The target is a methylated-DNA-[protein]-cysteine S-methyltransferase DNA binding domain-containing protein from unclassified Spirochaetota.

Target sequence: MKEQVMTIRWILSQIPYSRVCSYGGVAALAGVPLGARTVARLLHSCSKVDRLPWWRVIRSDGHIALPKGGGFEEQAARLAEEGIRVDSHGMVNLAEYAWYGPVPVQPGSSGQWPEA

Starting nanobody binder, numbered sequentially rather than by an antibody scheme: QVQLVESGGGLVQPGGSLRLSCAASGRTLSKILINWVRQPPGKGLEWVSGILLSIDLITYADSVEGRFTIIRDNDKKMVYLQMTSLKTEDTAVYYCAKGSEGFGGRSYDYEGQGTQVTVSS

Backbone model:
Amino acid sequence: MKEQVMTIRWILSQIPYSRVCSYGGVAALAGVPLGARTVARLLHSCSKVDRLPWWRVIRSDGHIALPKGGGFEEQAARLAEEGIRVDSHGMVNLAEYAWYGPVPVQPGSSGQWPEA
Amino acid sequence: QVQLVESGGGLVQPGGSLRLSCAASGRTLSKILINWVRQPPGKGLEWVSGILLSIDLITYADSVEGRFTIIRDNDKKMVYLQMTSLKTEDTAVYYCAKGSEGFGGRSYDYEGQGTQVTVSS
């Protein structure tokens, strides 16, 4: 449990400037299959989340998950500041901005984000 | 550094209309999240609406959607909140505020004294 949380936090800290990763993608990189909700809960409960690039984590469909008036606008603002295009519905083009972790994807494998 | 000052409050009857103004001063507005928040009598701050000017992202609380509209005037550095179909529960001191710096967006940075909107028959 503690080791899992530390691994997720480390993966979050590694998401590069102007790149994004899905909740499920972060979980997969941390070795937590089907762990999108675990990542979401960590972000909501972590007392030091402001030191992590929390705004770089989005849904696998490209949408911002935070609710309107509850972080949606702030996340959009931070993404836009990094040069990431965010449309008026809170959608980000994953094909353009996705980060798949530090390990290159092998030839013939899917480059698609793991599903939540 | 951007400073926001709201104005335009008043006394209106239920069903009436009123337009609040948010005057921005200082540097560029392009990266600023501007929020309208209100404080009803004896209650805490309630988020009403927000606009991120750089991408024209406009959001409204469910309680005001369809009745309130944000209007921007970049030349005058003004953002307006056009309120229609006003109800007694819209009575509050309204502030325009800069967005939150943290996760969850629960803290608002406002510098004005607020503008009183009173909806009363």

All structures and binding outcomes here come from computed predictions, and none is measured.

What does the binder mutation G105T do? The starting design cannot be placed reliably on the target, so Gly105 has no known contacts.

Result: Computed binding goes down, and the starting design remains the parent. The threonine version has no dependable pose either, so contacts cannot explain the drop.

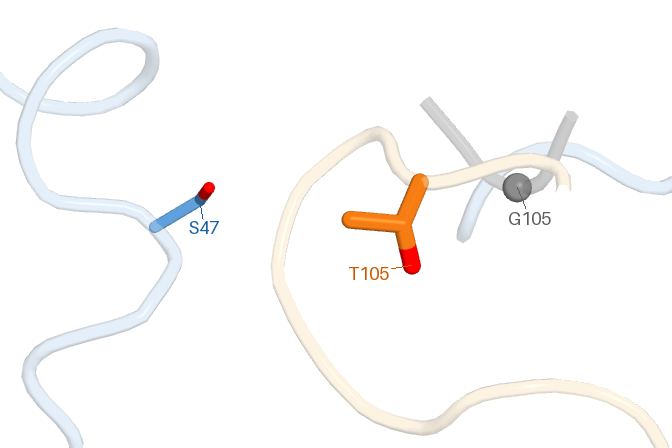
G105T near target Ser47, with the old binder laid onto the new pose, the old residue gray, the new one orange and the target blue. Only one of the repeated predictions is pictured each time, with dashes for its possible hydrogen bonds; some don't hold up in repeat predictions, and the text doesn't count them.

How does G105N fare, putting an amide side chain on the same unplaced glycine?

Result: This design underperforms in silico and is set aside. Its placement is also uncertain. Since both replacements lose, the loop may need glycine's flexibility here.

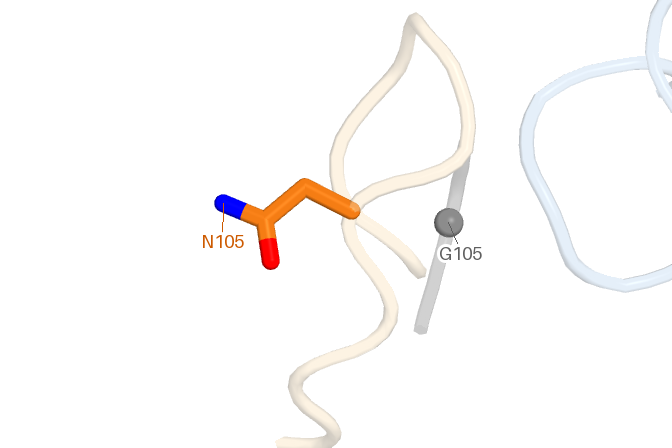
G105N, with the old binder laid onto the new pose and no target residue close enough to draw.

Binder Phe103 likewise has no assignable contacts. What follows when F103Y adds a hydroxyl to its ring?

Result: The modelled interaction gets much stronger, and this design becomes the parent. The binder now takes a definite pose. Tyr103 hydrogen-bonds to target Tyr23, rests against target Leu43, His44, Trp54 and Leu66, and makes a backbone hydrogen bond to target Asp50. The hydroxyl is the only difference, so it probably fixes the ring in a largely hydrophobic pocket by pairing with Tyr23.

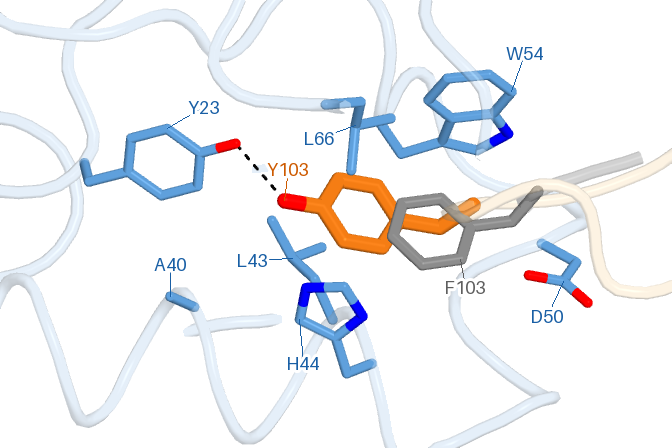
F103Y among target Tyr23, Leu43, His44, Asp50, Trp54 and Leu66.

What happens when Y103V puts a small branched side chain in place of the binder ring that touches target Tyr23, Leu43, His44, Trp54 and Leu66?

Result: The mutation is predicted to be harmful, so tyrosine stays. Val103 reaches only target His44 and Trp54, and binder Ile55 loses target Ala80. Valine seems too short to fill the pocket, and it has no hydroxyl to offer.

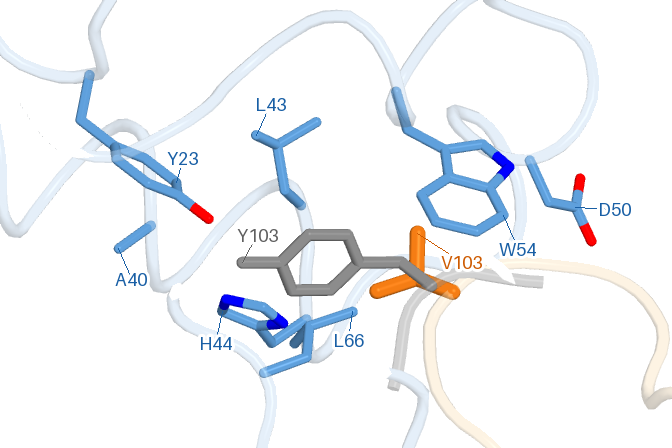
Y103V with target Tyr23, Leu43, His44, Trp54 and Leu66.

Binder Gly104 grazes target Leu66, Gly70 and Gly71. What is the effect of G104Q?

Result: Computed binding falls sharply, and the parent is kept. No reliable pose remains. A side chain here may crowd the target or distort the loop that presents binder Tyr103.

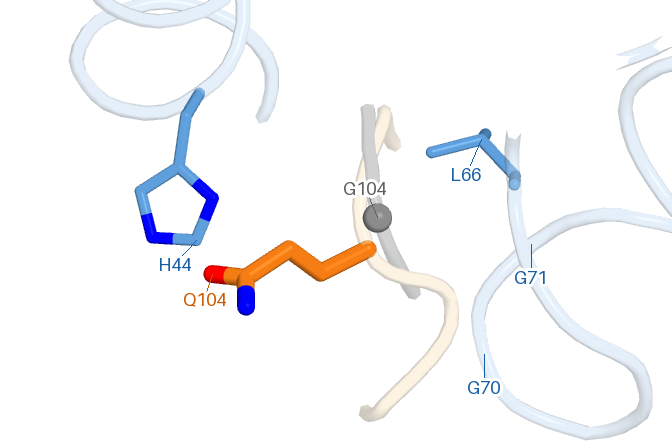
G104Q beside target His44, Leu66, Gly70 and Gly71.

Binder Leu33 lies against Glu73 and Glu74 on a target helix. How does L33Y compare?

Result: It underperforms the parent by a wide margin in silico and is dropped. The binder can no longer be placed with confidence, perhaps because the larger ring does not fit against the helix.

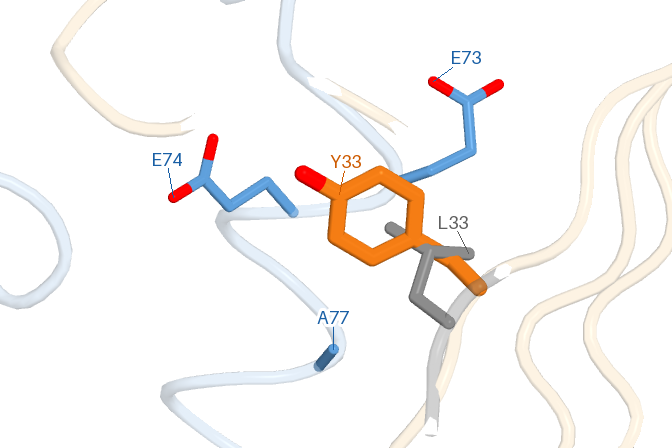
L33Y facing target Glu73, Glu74 and Ala77.

Binder Arg106 forms a salt bridge with target Asp50 and hydrogen-bonds to the backbone of target Leu43 and His44. What does removing its side chain with R106G do?

Result: The mutation is predicted to be neutral and is not carried forward. Gly106 makes no lasting contact with the target. The arginine's polar bonds may be worth little once the cost of shedding water and ordering a long side chain is paid.

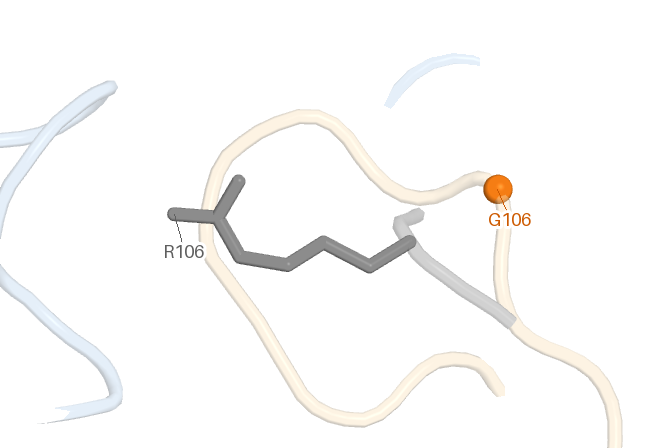
R106G, with the old binder superposed on the new pose and no target residue within drawing range.

Binder Ser100 only brushes target Glu74 and Arg78. What comes of the extra methyl group in S100T?

Result: Computed binding stays about level, and the parent keeps serine. Thr100 makes a backbone hydrogen bond to target Glu74, but this apparently adds little overall.

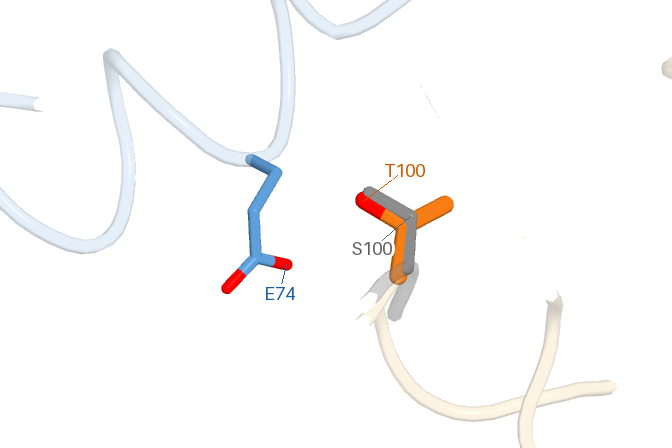
S100T next to target Glu74.

Binder Glu101 has glancing contact with target Asp50, Trp54 and Arg78. How does E101Y, trading its charge for an aromatic ring, turn out?

Result: The modelled interaction gets weaker, so glutamate stays. Tyr101 finds no steady partner. Binder Leu52 gains target Ala76, but binder Trp47 and Leu57 lose target Glu73, and binder Ile55 loses target Ala80. The mutation seems to shift how the binder sits along the helix.

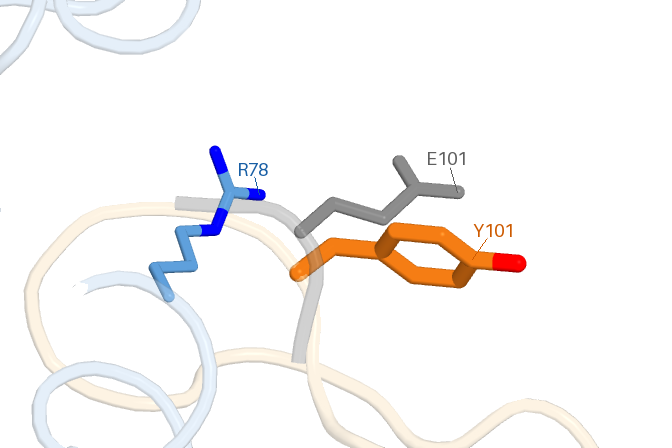
E101Y near target Arg78.

What does G104H do to the binder glycine that lightly touches target Leu66, Gly70 and Gly71?

Result: Histidine is predicted to be deleterious and is not adopted. His104 leans on target His44 and hydrogen-bonds to its backbone, while binder Ile55 and Leu57 lose target Ala80 and Glu73, respectively. Together with the glutamine result, this suggests that bulk here disturbs the wider fit even when it makes local contacts.

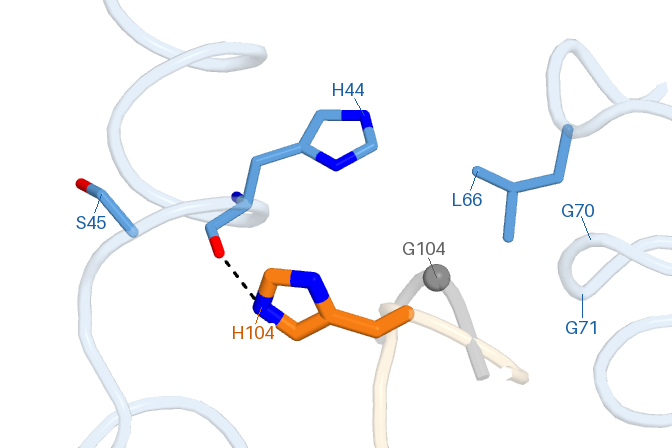
G104H with target His44, Ser45, Leu66, Gly70 and Gly71.

Binder Tyr103 bonds to target Tyr23 amid target Leu43, His44, Trp54 and Leu66. What if Y103K substitutes a flexible, positively charged chain?

Result: Computed binding drops steeply, and the parent stands. The design has no trustworthy pose. Burying a charge among mostly nonpolar residues is probably costly, on top of losing the ring and hydroxyl.

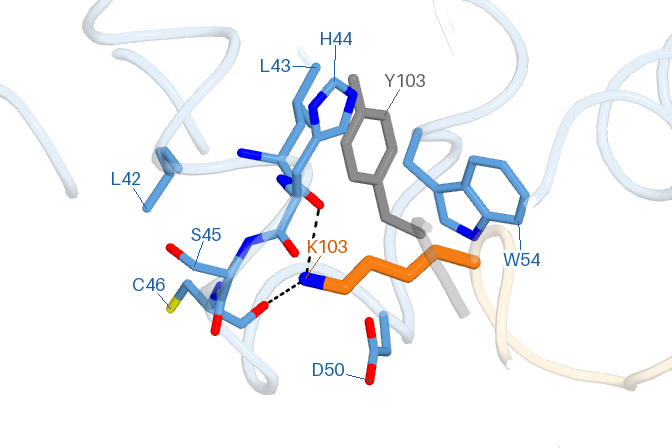
Y103K near target Leu43, His44, Cys46, Asp50 and Trp54.

How does Y103L fare, with an aliphatic side chain replacing the binder tyrosine in that same pocket?

Result: The mutation is predicted to be very harmful, and tyrosine is retained. The pose again becomes uncertain. Leucine, valine and phenylalanine all trail tyrosine, so hydrophobicity alone appears insufficient. The contacts do not explain why valine keeps a pose when leucine does not.

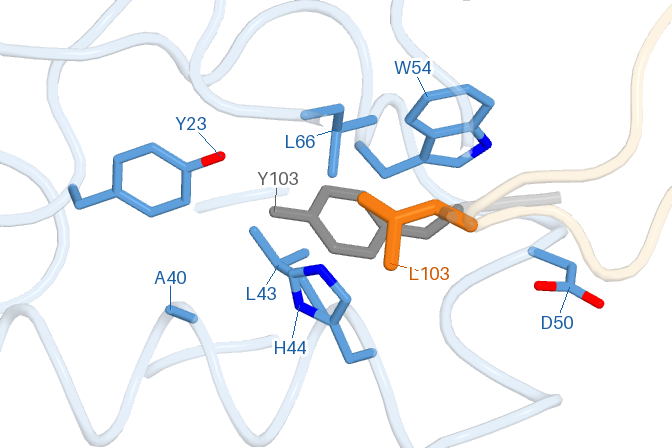
Y103L among target Tyr23, Leu43, His44, Trp54 and Leu66.

Binder Leu52 touches target Ala77. What happens when L52I moves the side chain's branch point closer to the backbone?

Result: This design outperforms the parent in silico and replaces it, now carrying F103Y/L52I. Ile52 contacts target Glu73 and Ala76 as well as Ala77, although binder Leu57 loses target Glu73. The two isomers are equal in size, so the gain probably reflects a better match in shape to the helix surface.

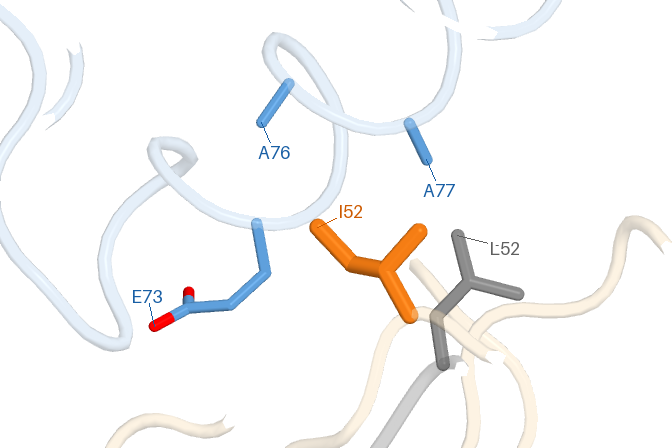
L52I against target Glu73, Ala76 and Ala77.

Binder Gly102 sits just within reach of target Asp50 and Trp54. What does G102S change?

Result: The modelled interaction is essentially unchanged, so the parent keeps glycine. Ser102 hydrogen-bonds to target Asp50, and binder Glu101 gains a backbone hydrogen bond to target Trp54. These bonds may merely replace ones made with water.

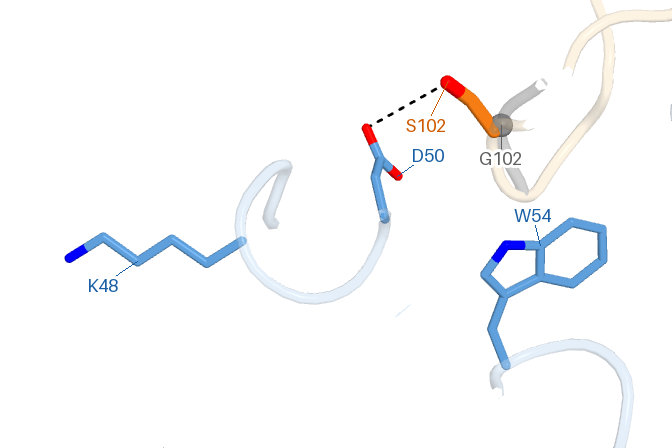
G102S with target Lys48, Asp50 and Trp54.

Binder Gly99 makes faint contact with target Glu74. What is the effect of placing a positive charge there with G99K?

Result: Computed binding goes down, and the mutation is discarded. Lys99 forms a salt bridge with target Glu74 and touches target Gly70, while binder Lys31 gains packing and a salt bridge with target Glu81. However, binder Trp47, Ile52 and Leu57 lose target Glu73, Ala76 and Ser88, respectively. The lost packing seems to outweigh the new charge pairs.

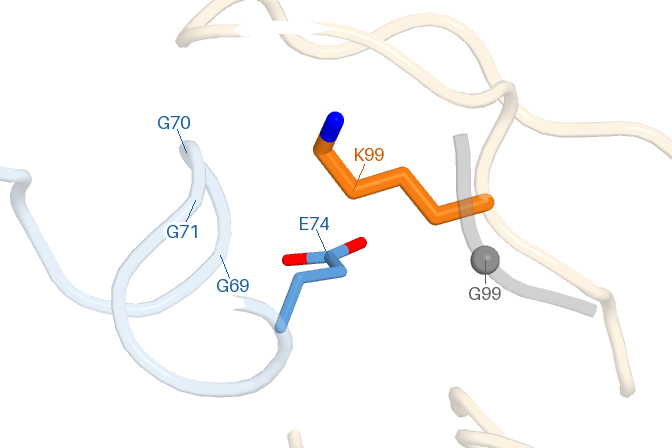
G99K near target Gly69, Gly70, Gly71 and Glu74, with the old binder laid onto the new pose.

Binder Ser107 has no persistent contact with the target. What does a negative charge do there, in S107E?

Result: The mutation is predicted to be beneficial and joins the parent. Glu107 forms a salt bridge with target Lys48. Binder Tyr103 gains a backbone hydrogen bond to target Ser47, and binder Arg106 settles against target Gly70. Binder Leu57 loses target Ser88, and binder Glu101 loses a backbone hydrogen bond to target Arg78. Glutamate probably helps by reaching an opposite charge that serine leaves unused.

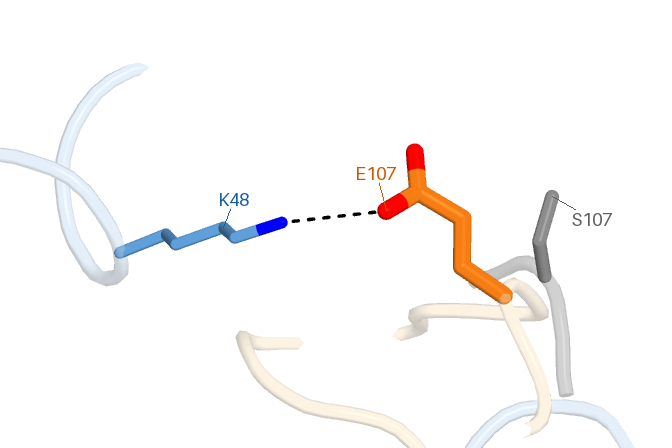
S107E beside target Lys48.

The best design overall is L52I/F103Y/S107E, which far outperforms the start in silico and has a confidently predicted interface.

Its sequence: QVQLVESGGGLVQPGGSLRLSCAASGRTLSKILINWVRQPPGKGLEWVSGIILSIDLITYADSVEGRFTIIRDNDKKMVYLQMTSLKTEDTAVYYCAKGSEGYGGREYDYEGQGTQVTVSS

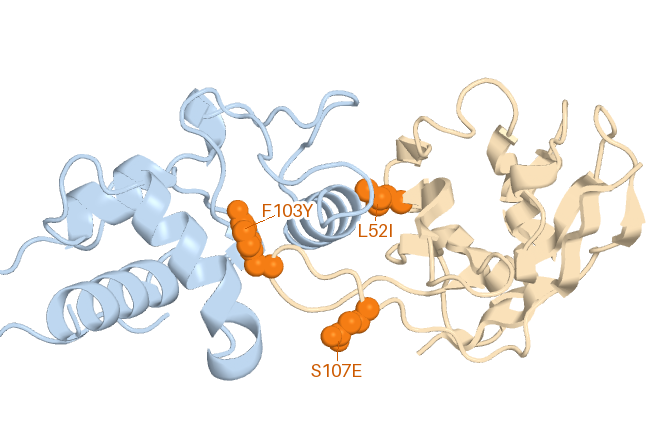
The whole final complex, with the target pale blue, the binder pale orange and the side chains that differ from the start as orange spheres.

Above all, the predictions favor tyrosine at binder position 103, with its ring among target Leu43, His44, Trp54 and Leu66 and a hydrogen bond to target Tyr23. Along the target helix spanning Glu73 to Glu81, they favor aliphatic side chains, with isoleucine over leucine at binder position 52 and leucine over tyrosine at 33. They also favor glutamate at binder position 107, opposite target Lys48.

Other modelled contacts come from positions not tested by mutation. Binder Lys31, Trp47, Ile55 and Thr59 lie along the same helix and the loop before it. Binder Asp62 and Glu65 form salt bridges with target Lys68, which also bonds to the backbone of binder Tyr60, and binder Tyr108 hydrogen-bonds to the backbone of target Gly69.

The predictions disfavor replacing binder Tyr103, putting large side chains at binder Gly99 or Gly104, and introducing tyrosine at 33 or 101. Glycine is also preferred at binder position 105, though that comparison is made only in the starting design. An added hydrogen bond or salt bridge does not by itself raise computed binding, especially when packing along the target helix is lost.